# Side chains at the interface of a minibinder and a plasmid stabilization protein

The starting design is a 75-residue minibinder that lays its third strand alongside a strand of its target, a plasmid stabilization protein from Chromatiaceae. All structures and binding effects described here are computed, and none is measured in a laboratory.

Target sequence: MTGKPLVLRPLAQADIDAVFAYCRAEGGPSLARQLADQLEDALRTLATHPAIGSRRYADLLGIPGLRSWPIKKSPYLIFYVDDAGQIDIWRVLHGRRDISALLGEDDPGAGDPDGA

Starting binder sequence: MTEEEIRREARELRRFLERHQRETGVRPVSARARGDRLTIRNHDGSWIIVPFPSARVARKAREVARRFIRETAGQ

Co-folded model of the target and the binder:
């Protein structure tokens, strides 16, 4: 076994579609291609190293097992759970906008990358 | 990679698909191989992505997934 299956929930796929639509509109095809490469790299990493993602939001959101992992050179985080036979990809969210709304009102520290 | 190792990977994929469908009710509808990865689209808009050791194994796994899809499409 070289890696776990990744299961992308419909909402996660919708998130990805919206992110790419925005990226194409604002940054053109080259930036969209770069994002696609970085997303692919991130998913490959999670398939082989599912425990690498931060547990920061598991406590903040009250969701046991929730992990997050950044898409490099972008403001987006992949939210997932490492389950027994698969990795469940829940959302792909902007770390400064979407998470702040989920964590409560006017949290200026929300969305900072988990570098520690 | 031996033929036995390839058959083992294919059996593991089949077991995963059966378990996933049993536990969730989600039915796969198409499967594609891109390089060393198999990508499966499900009827509810979710996706399954499975990495394999090589493109050859991924293409074999794709045939297993497509057979599974045909078997479940008759229900």
């Amino acid at each position: 076994m070289t890696g776990k299956p990744l299961v992308l929930r419909p909402l996660a796929q919708a998130d990805i579609d919206a992110v790419f639509a925005y990226c194409r509109a604002e940054g053109g095809p080259s930036l969209a291609r770069q994002l696609a490469d970085q997303l692919e790299d991130a998913l490959r990493t999670l398939a082989t190293h599912p425990a690498i993602g931060s547990r920061r939001y598991a406590d903040l959101l009250g969701i046991p097992g929730l992990r997050s992992w950044p898409i490099k050179k972008s403001p987006y985080l992949i939210f997932y759970v490492d389950d027994a036979g698969q990795i469940d990809i829940w959302r792909v969210l902007h770390g400064r906008r979407d998470i702040s709304a989920l964590l409560g009102e006017d949290d200026p520290g929300a969305g900072d990358p988990d570098g520690a | 990679m031996t033929e036995e190792e390839i058959r083992r990977e294919a059996r593991e994929l089949r077991r995963f698909l059966e378990r996933h469908q049993r536990e969730t009710g989600v039915r796969p509808v198409s499967a594609r191989a891109r390089g060393d990865r198999l990508t499966i689209r499900n009827h509810d808009g979710s996706w399954i992505i499975v990495p394999f050791p090589s493109a050859r194994v991924a293409r074999k796994a794709r045939e297993v997934a497509r057979r599974f899809i045909r078997e479940t499409a008759g229900q």

Backbone hydrogen bonds join binder W47 and I49 to target L8 and L6. The binder's first helix rests against target P5, V7 and Q86, while binder D36 and R37 form salt bridges with R44 and E40 on a target helix.

## The first helix

Binder H20 packs against target V7. What does H to Q at position 20 do?

Prediction: Computed binding goes down, and the starting design remains the running best. Glutamine finds no lasting contact with the target, which suggests that a flat ring covers V7 better than a flexible polar chain.

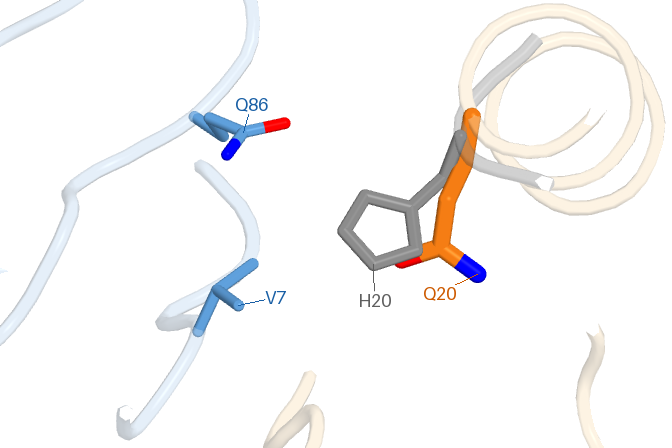
H to Q at position 20 near target V7 and Q86, with the old side chain gray, the new one orange and target residues blue. Only one of the repeated predictions is pictured each time, with dashes for its possible hydrogen bonds; the text goes by what most predictions agree on, which may be fewer bonds.

Binder E12 only grazes target M1. Does reversing its charge, with E to K at position 12, matter?

Prediction: Computed binding is about the same, and the mutation is set aside. Lysine also just brushes M1, so the charge here probably counts for little.

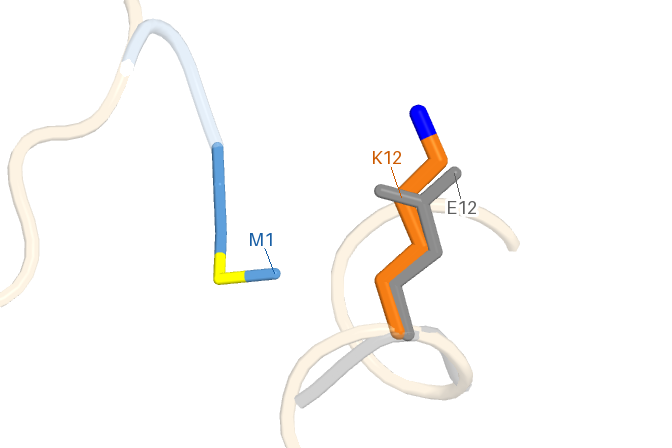
E to K at position 12, beside target M1.

## The third strand and the loop after it

Binder W47 pairs with the backbone of target L8 and leans on target Q13. How does W to V at position 47 fare?

Prediction: This mutant is expected to be a stronger binder and becomes the running best. Valine keeps both contacts, so they do not explain the gain. A smaller side chain may simply fit more easily beside the paired strands.

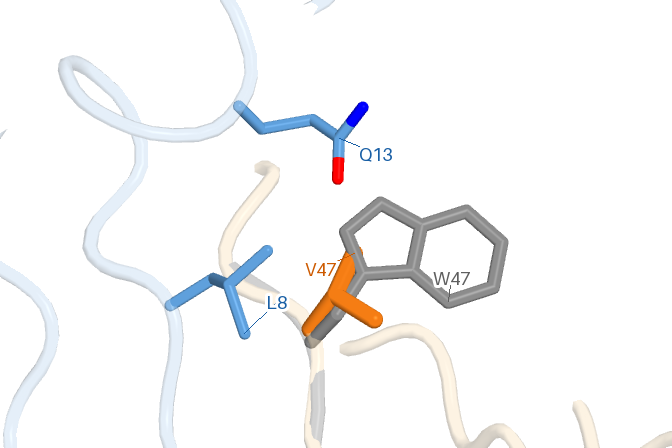
W to V at position 47, with target L8 and Q13.

Binder V47 now holds that place against target L8 and Q13. What about V to L at position 47?

Prediction: Computed binding goes down, so valine stays. Leucine retains the backbone bond and the Q13 contact, and adds packing against L8. Its greater bulk may be awkward here despite the added contact.

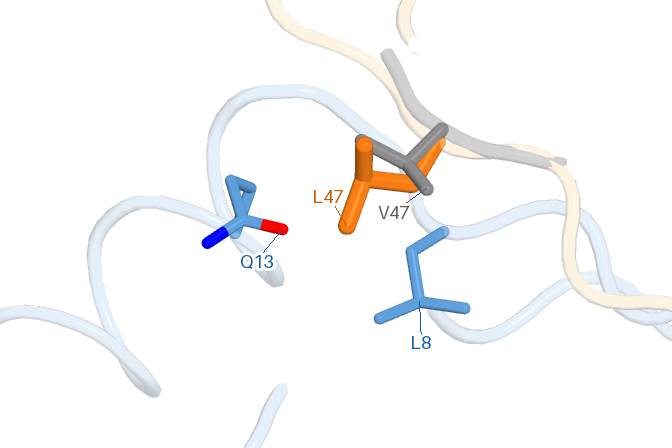
V to L at position 47, with target L8 and Q13.

In the loop, binder F52 lies against target M1 and makes a backbone hydrogen bond to target T2. What follows from F to Y at position 52?

Prediction: Computed binding hardly moves, and phenylalanine is retained. Tyrosine still covers M1, and the bond to T2 disappears at little apparent cost.

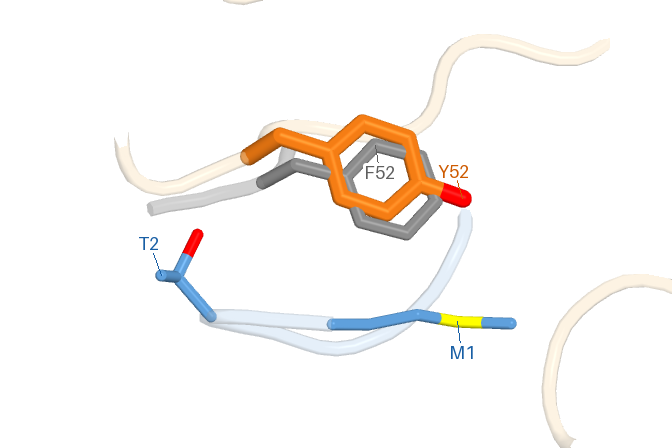
F to Y at position 52, with target M1 and T2.

## Along the target's N-terminal segment

Binder E12, in the first helix, makes only glancing contact with target M1. What happens with E to A at position 12?

Prediction: The mutant is expected to bind about as well as the running best and is not kept. Alanine also skims M1, suggesting that the glutamate's acidic group contributes little.

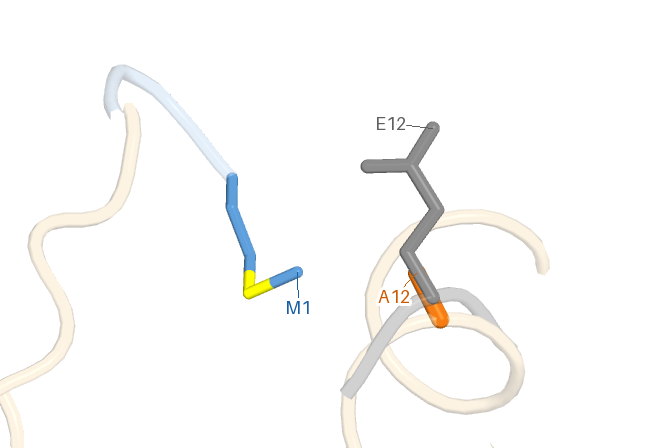
E to A at position 12, beside target M1.

One helical turn along, binder F16 sits against target P5 and Q86. How does F to M at position 16 compare?

Prediction: A weaker binder is expected, and F16 stays. Methionine has no stable contact with the target, although binder I48 now touches target V7. The broad, rigid ring probably covers P5 and Q86 in a way that a flexible hydrophobic chain cannot.

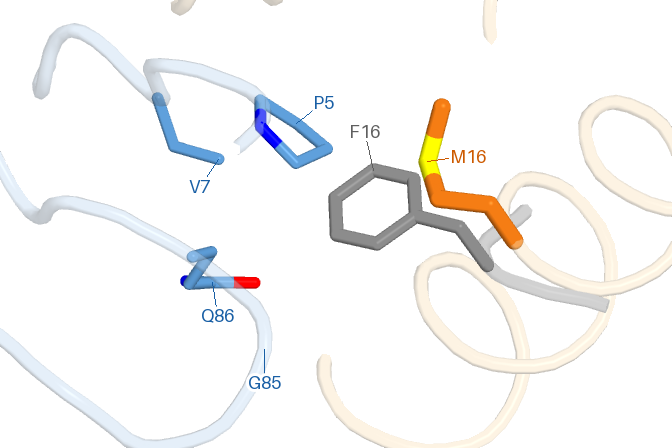
F to M at position 16, with target P5, V7, G85 and Q86.

Binder S46, on the third strand, nestles against target R9 and P10. What is the effect of S to M at position 46?

Prediction: Computed binding goes down, and the mutation is dropped. Methionine touches target V7 and P10 but not R9, and binder H20 loses its own contact with V7. The longer chain may intrude on space that H20 uses.

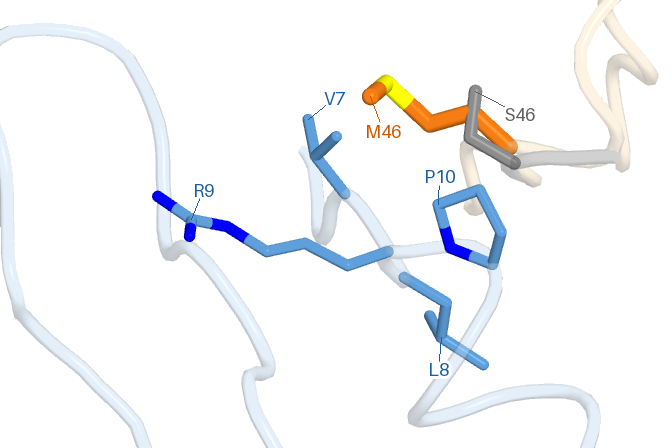
S to M at position 46, with target V7, L8, R9 and P10.

## Facing the target's helices

On the second strand, binder R37 packs against target E40 and forms a salt bridge with it, while lying near the positive target R44. What does R to F at position 37 bring?

Prediction: Computed binding goes up, and F37 joins V47 in the running best. The ring rests on both E40 and R44. Relief of the repulsion from R44, together with packing on the nonpolar stems of these charged residues, plausibly outweighs the lost salt bridge.

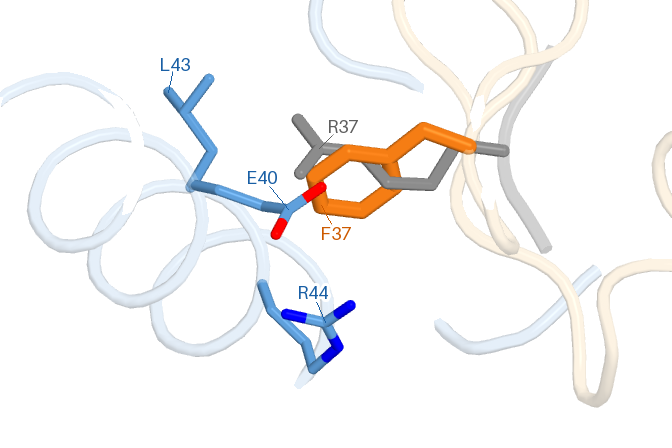
R to F at position 37, with target E40, L43 and R44.

Binder D44, in a loop, scarcely reaches target P10. What comes of D to M at position 44?

Prediction: This mutant is expected to be a much weaker binder, so aspartate stays. Methionine touches P10 just as lightly, leaving the loss unexplained by contacts. Aspartate often stabilizes turns, and here it may help shape the loop leading into the third strand.

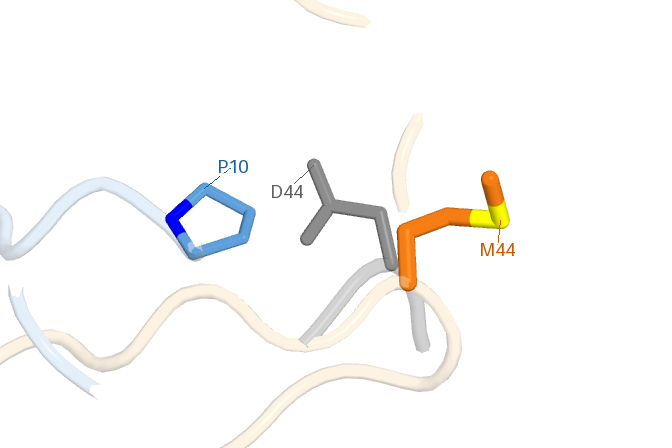
D to M at position 44, beside target P10.

Binder P51, at the end of the third strand, shares a backbone hydrogen bond with target T2 and touches target A47. How does P to F at position 51 turn out?

Prediction: A stronger binder is expected, and F51 is carried forward with F37 and V47. The bond to T2 persists, and the ring reaches target L6, L43 and R44 as well as A47, while binder F37 loses contact with R44. The gain probably comes from filling a largely hydrophobic patch between the target's strand and helix.

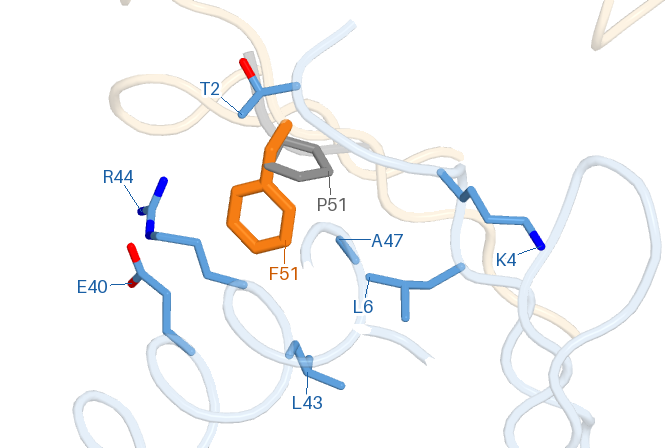
P to F at position 51, with target T2, K4, L6, E40, L43, R44 and A47.

## Around the paired strands and the target's N terminus

Binder E9, in the first helix, hydrogen bonds to the backbone of target M1. What does E to Y at position 9 do?

Prediction: Computed binding stays roughly level, and the running best is unchanged. Tyrosine lies against M1, so packing may make up for the lost hydrogen bond.

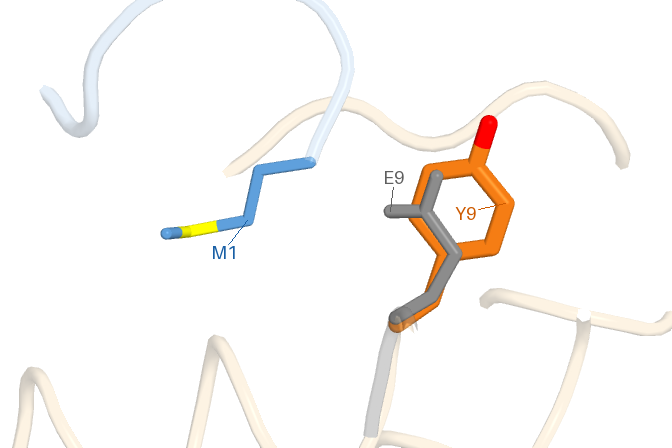
E to Y at position 9, beside target M1.

Binder V47 bonds to the backbone of target L8 and touches target Q13. What happens with V to A at position 47?

Prediction: Similar binding is expected, and valine stays. Alanine keeps the backbone bond but lets go of Q13, which binder R41 now touches. Since alanine and valine do about equally well, and leucine and tryptophan trail valine, small size seems to matter most here.

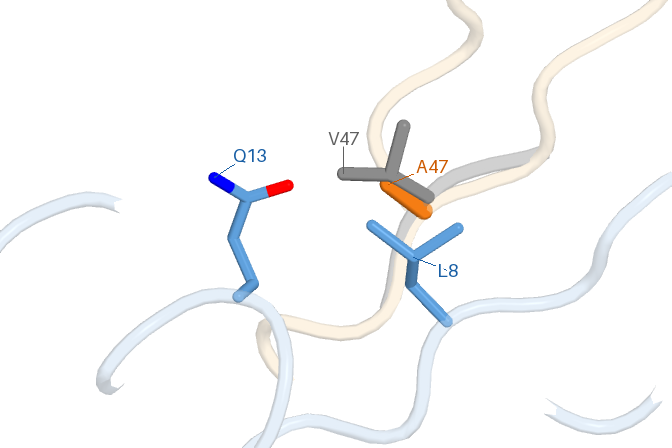
V to A at position 47, with target L8 and Q13.

Binder H20 rests on target V7 from the first helix. How does H to F at position 20 fare?

Prediction: Computed binding is essentially unchanged, and histidine is retained. Phenylalanine preserves the V7 contact that glutamine loses, consistent with a preference for a ring, whether polar or not.

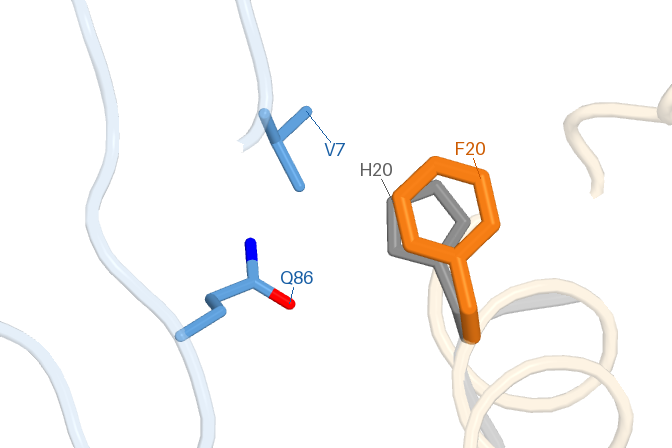
H to F at position 20, with target V7 and Q86.

In the running best, binder E12 now packs against target M1. What is the effect of E to F at position 12?

Prediction: The mutant is expected to bind about equally well and is not adopted. The ring settles on target T2 and P5. Binder E9 shifts its hydrogen bond from target M1 to T2, and binder V50 leaves M1. Binder F51 moves its backbone bond from target T2 to G3 and also touches target E40. The target's terminus may accommodate several comparable arrangements.

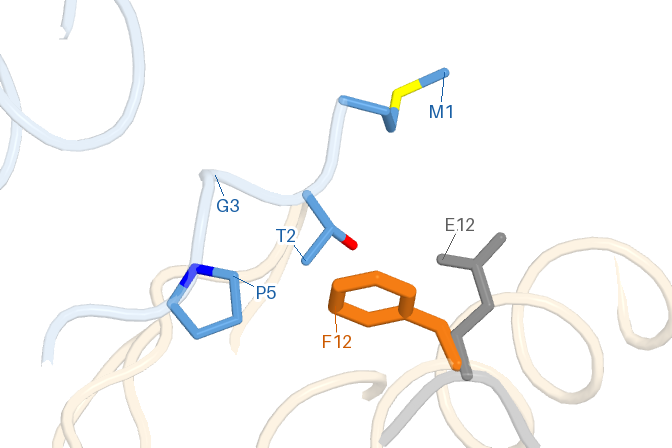
E to F at position 12, with target M1, T2, G3 and P5.

Binder F52 touches target M1 from the loop. With binder F51 now next door, what does F to Y at position 52 do?

Prediction: Computed binding again holds steady, and F52 stays. Tyrosine keeps the contact with M1, which binder L13 now touches too. The added hydroxyl appears to make little difference in either setting.

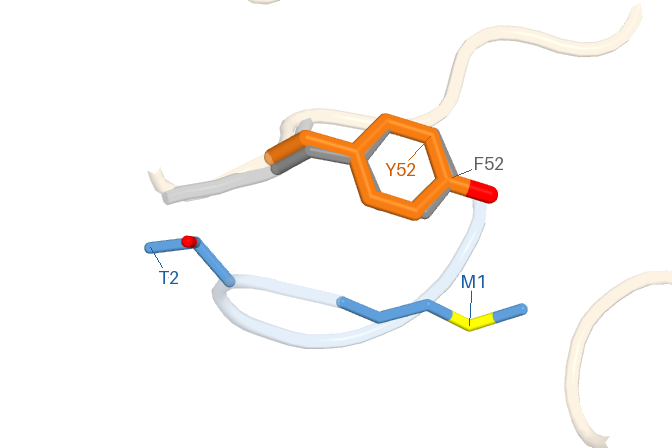
F to Y at position 52, with target M1 and T2.

## The whole interface

The best design overall carries R to F at position 37, W to V at position 47 and P to F at position 51. It is expected to be a much stronger binder than the starting design, and its interface is modelled with confidence.

Final binder sequence: MTEEEIRREARELRRFLERHQRETGVRPVSARARGDFLTIRNHDGSVIIVFFPSARVARKAREVARRFIRETAGQ

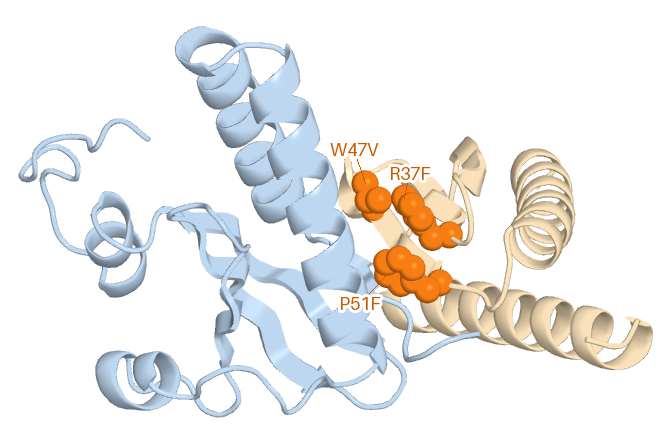
The final complex, with the target pale blue, the binder pale orange and the side chains that differ from the start as orange spheres.

What does this target want from a binder?

The predictions favor a strand whose backbone pairs with target L8, L6 and T2 through binder positions 47, 49 and 51, with aromatic rings packed around it. Phenylalanine suits position 51 against target L6, L43, R44 and A47, position 37 against target E40, and position 16 against target P5 and Q86. Either histidine or phenylalanine at position 20 covers target V7.

They also favor compact residues where that strand begins: aspartate at binder position 44, serine at 46, and valine or alanine at 47. Binder positions 9, 12 and 52, near the target's N terminus, tolerate the mutations tried.

The choices to avoid in the binder, as computed, are flexible chains in place of the rings at 16 and 20, bulk at 46 or 47, arginine at 37 close to target R44, and above all methionine in place of D44, even though that residue hardly meets the target.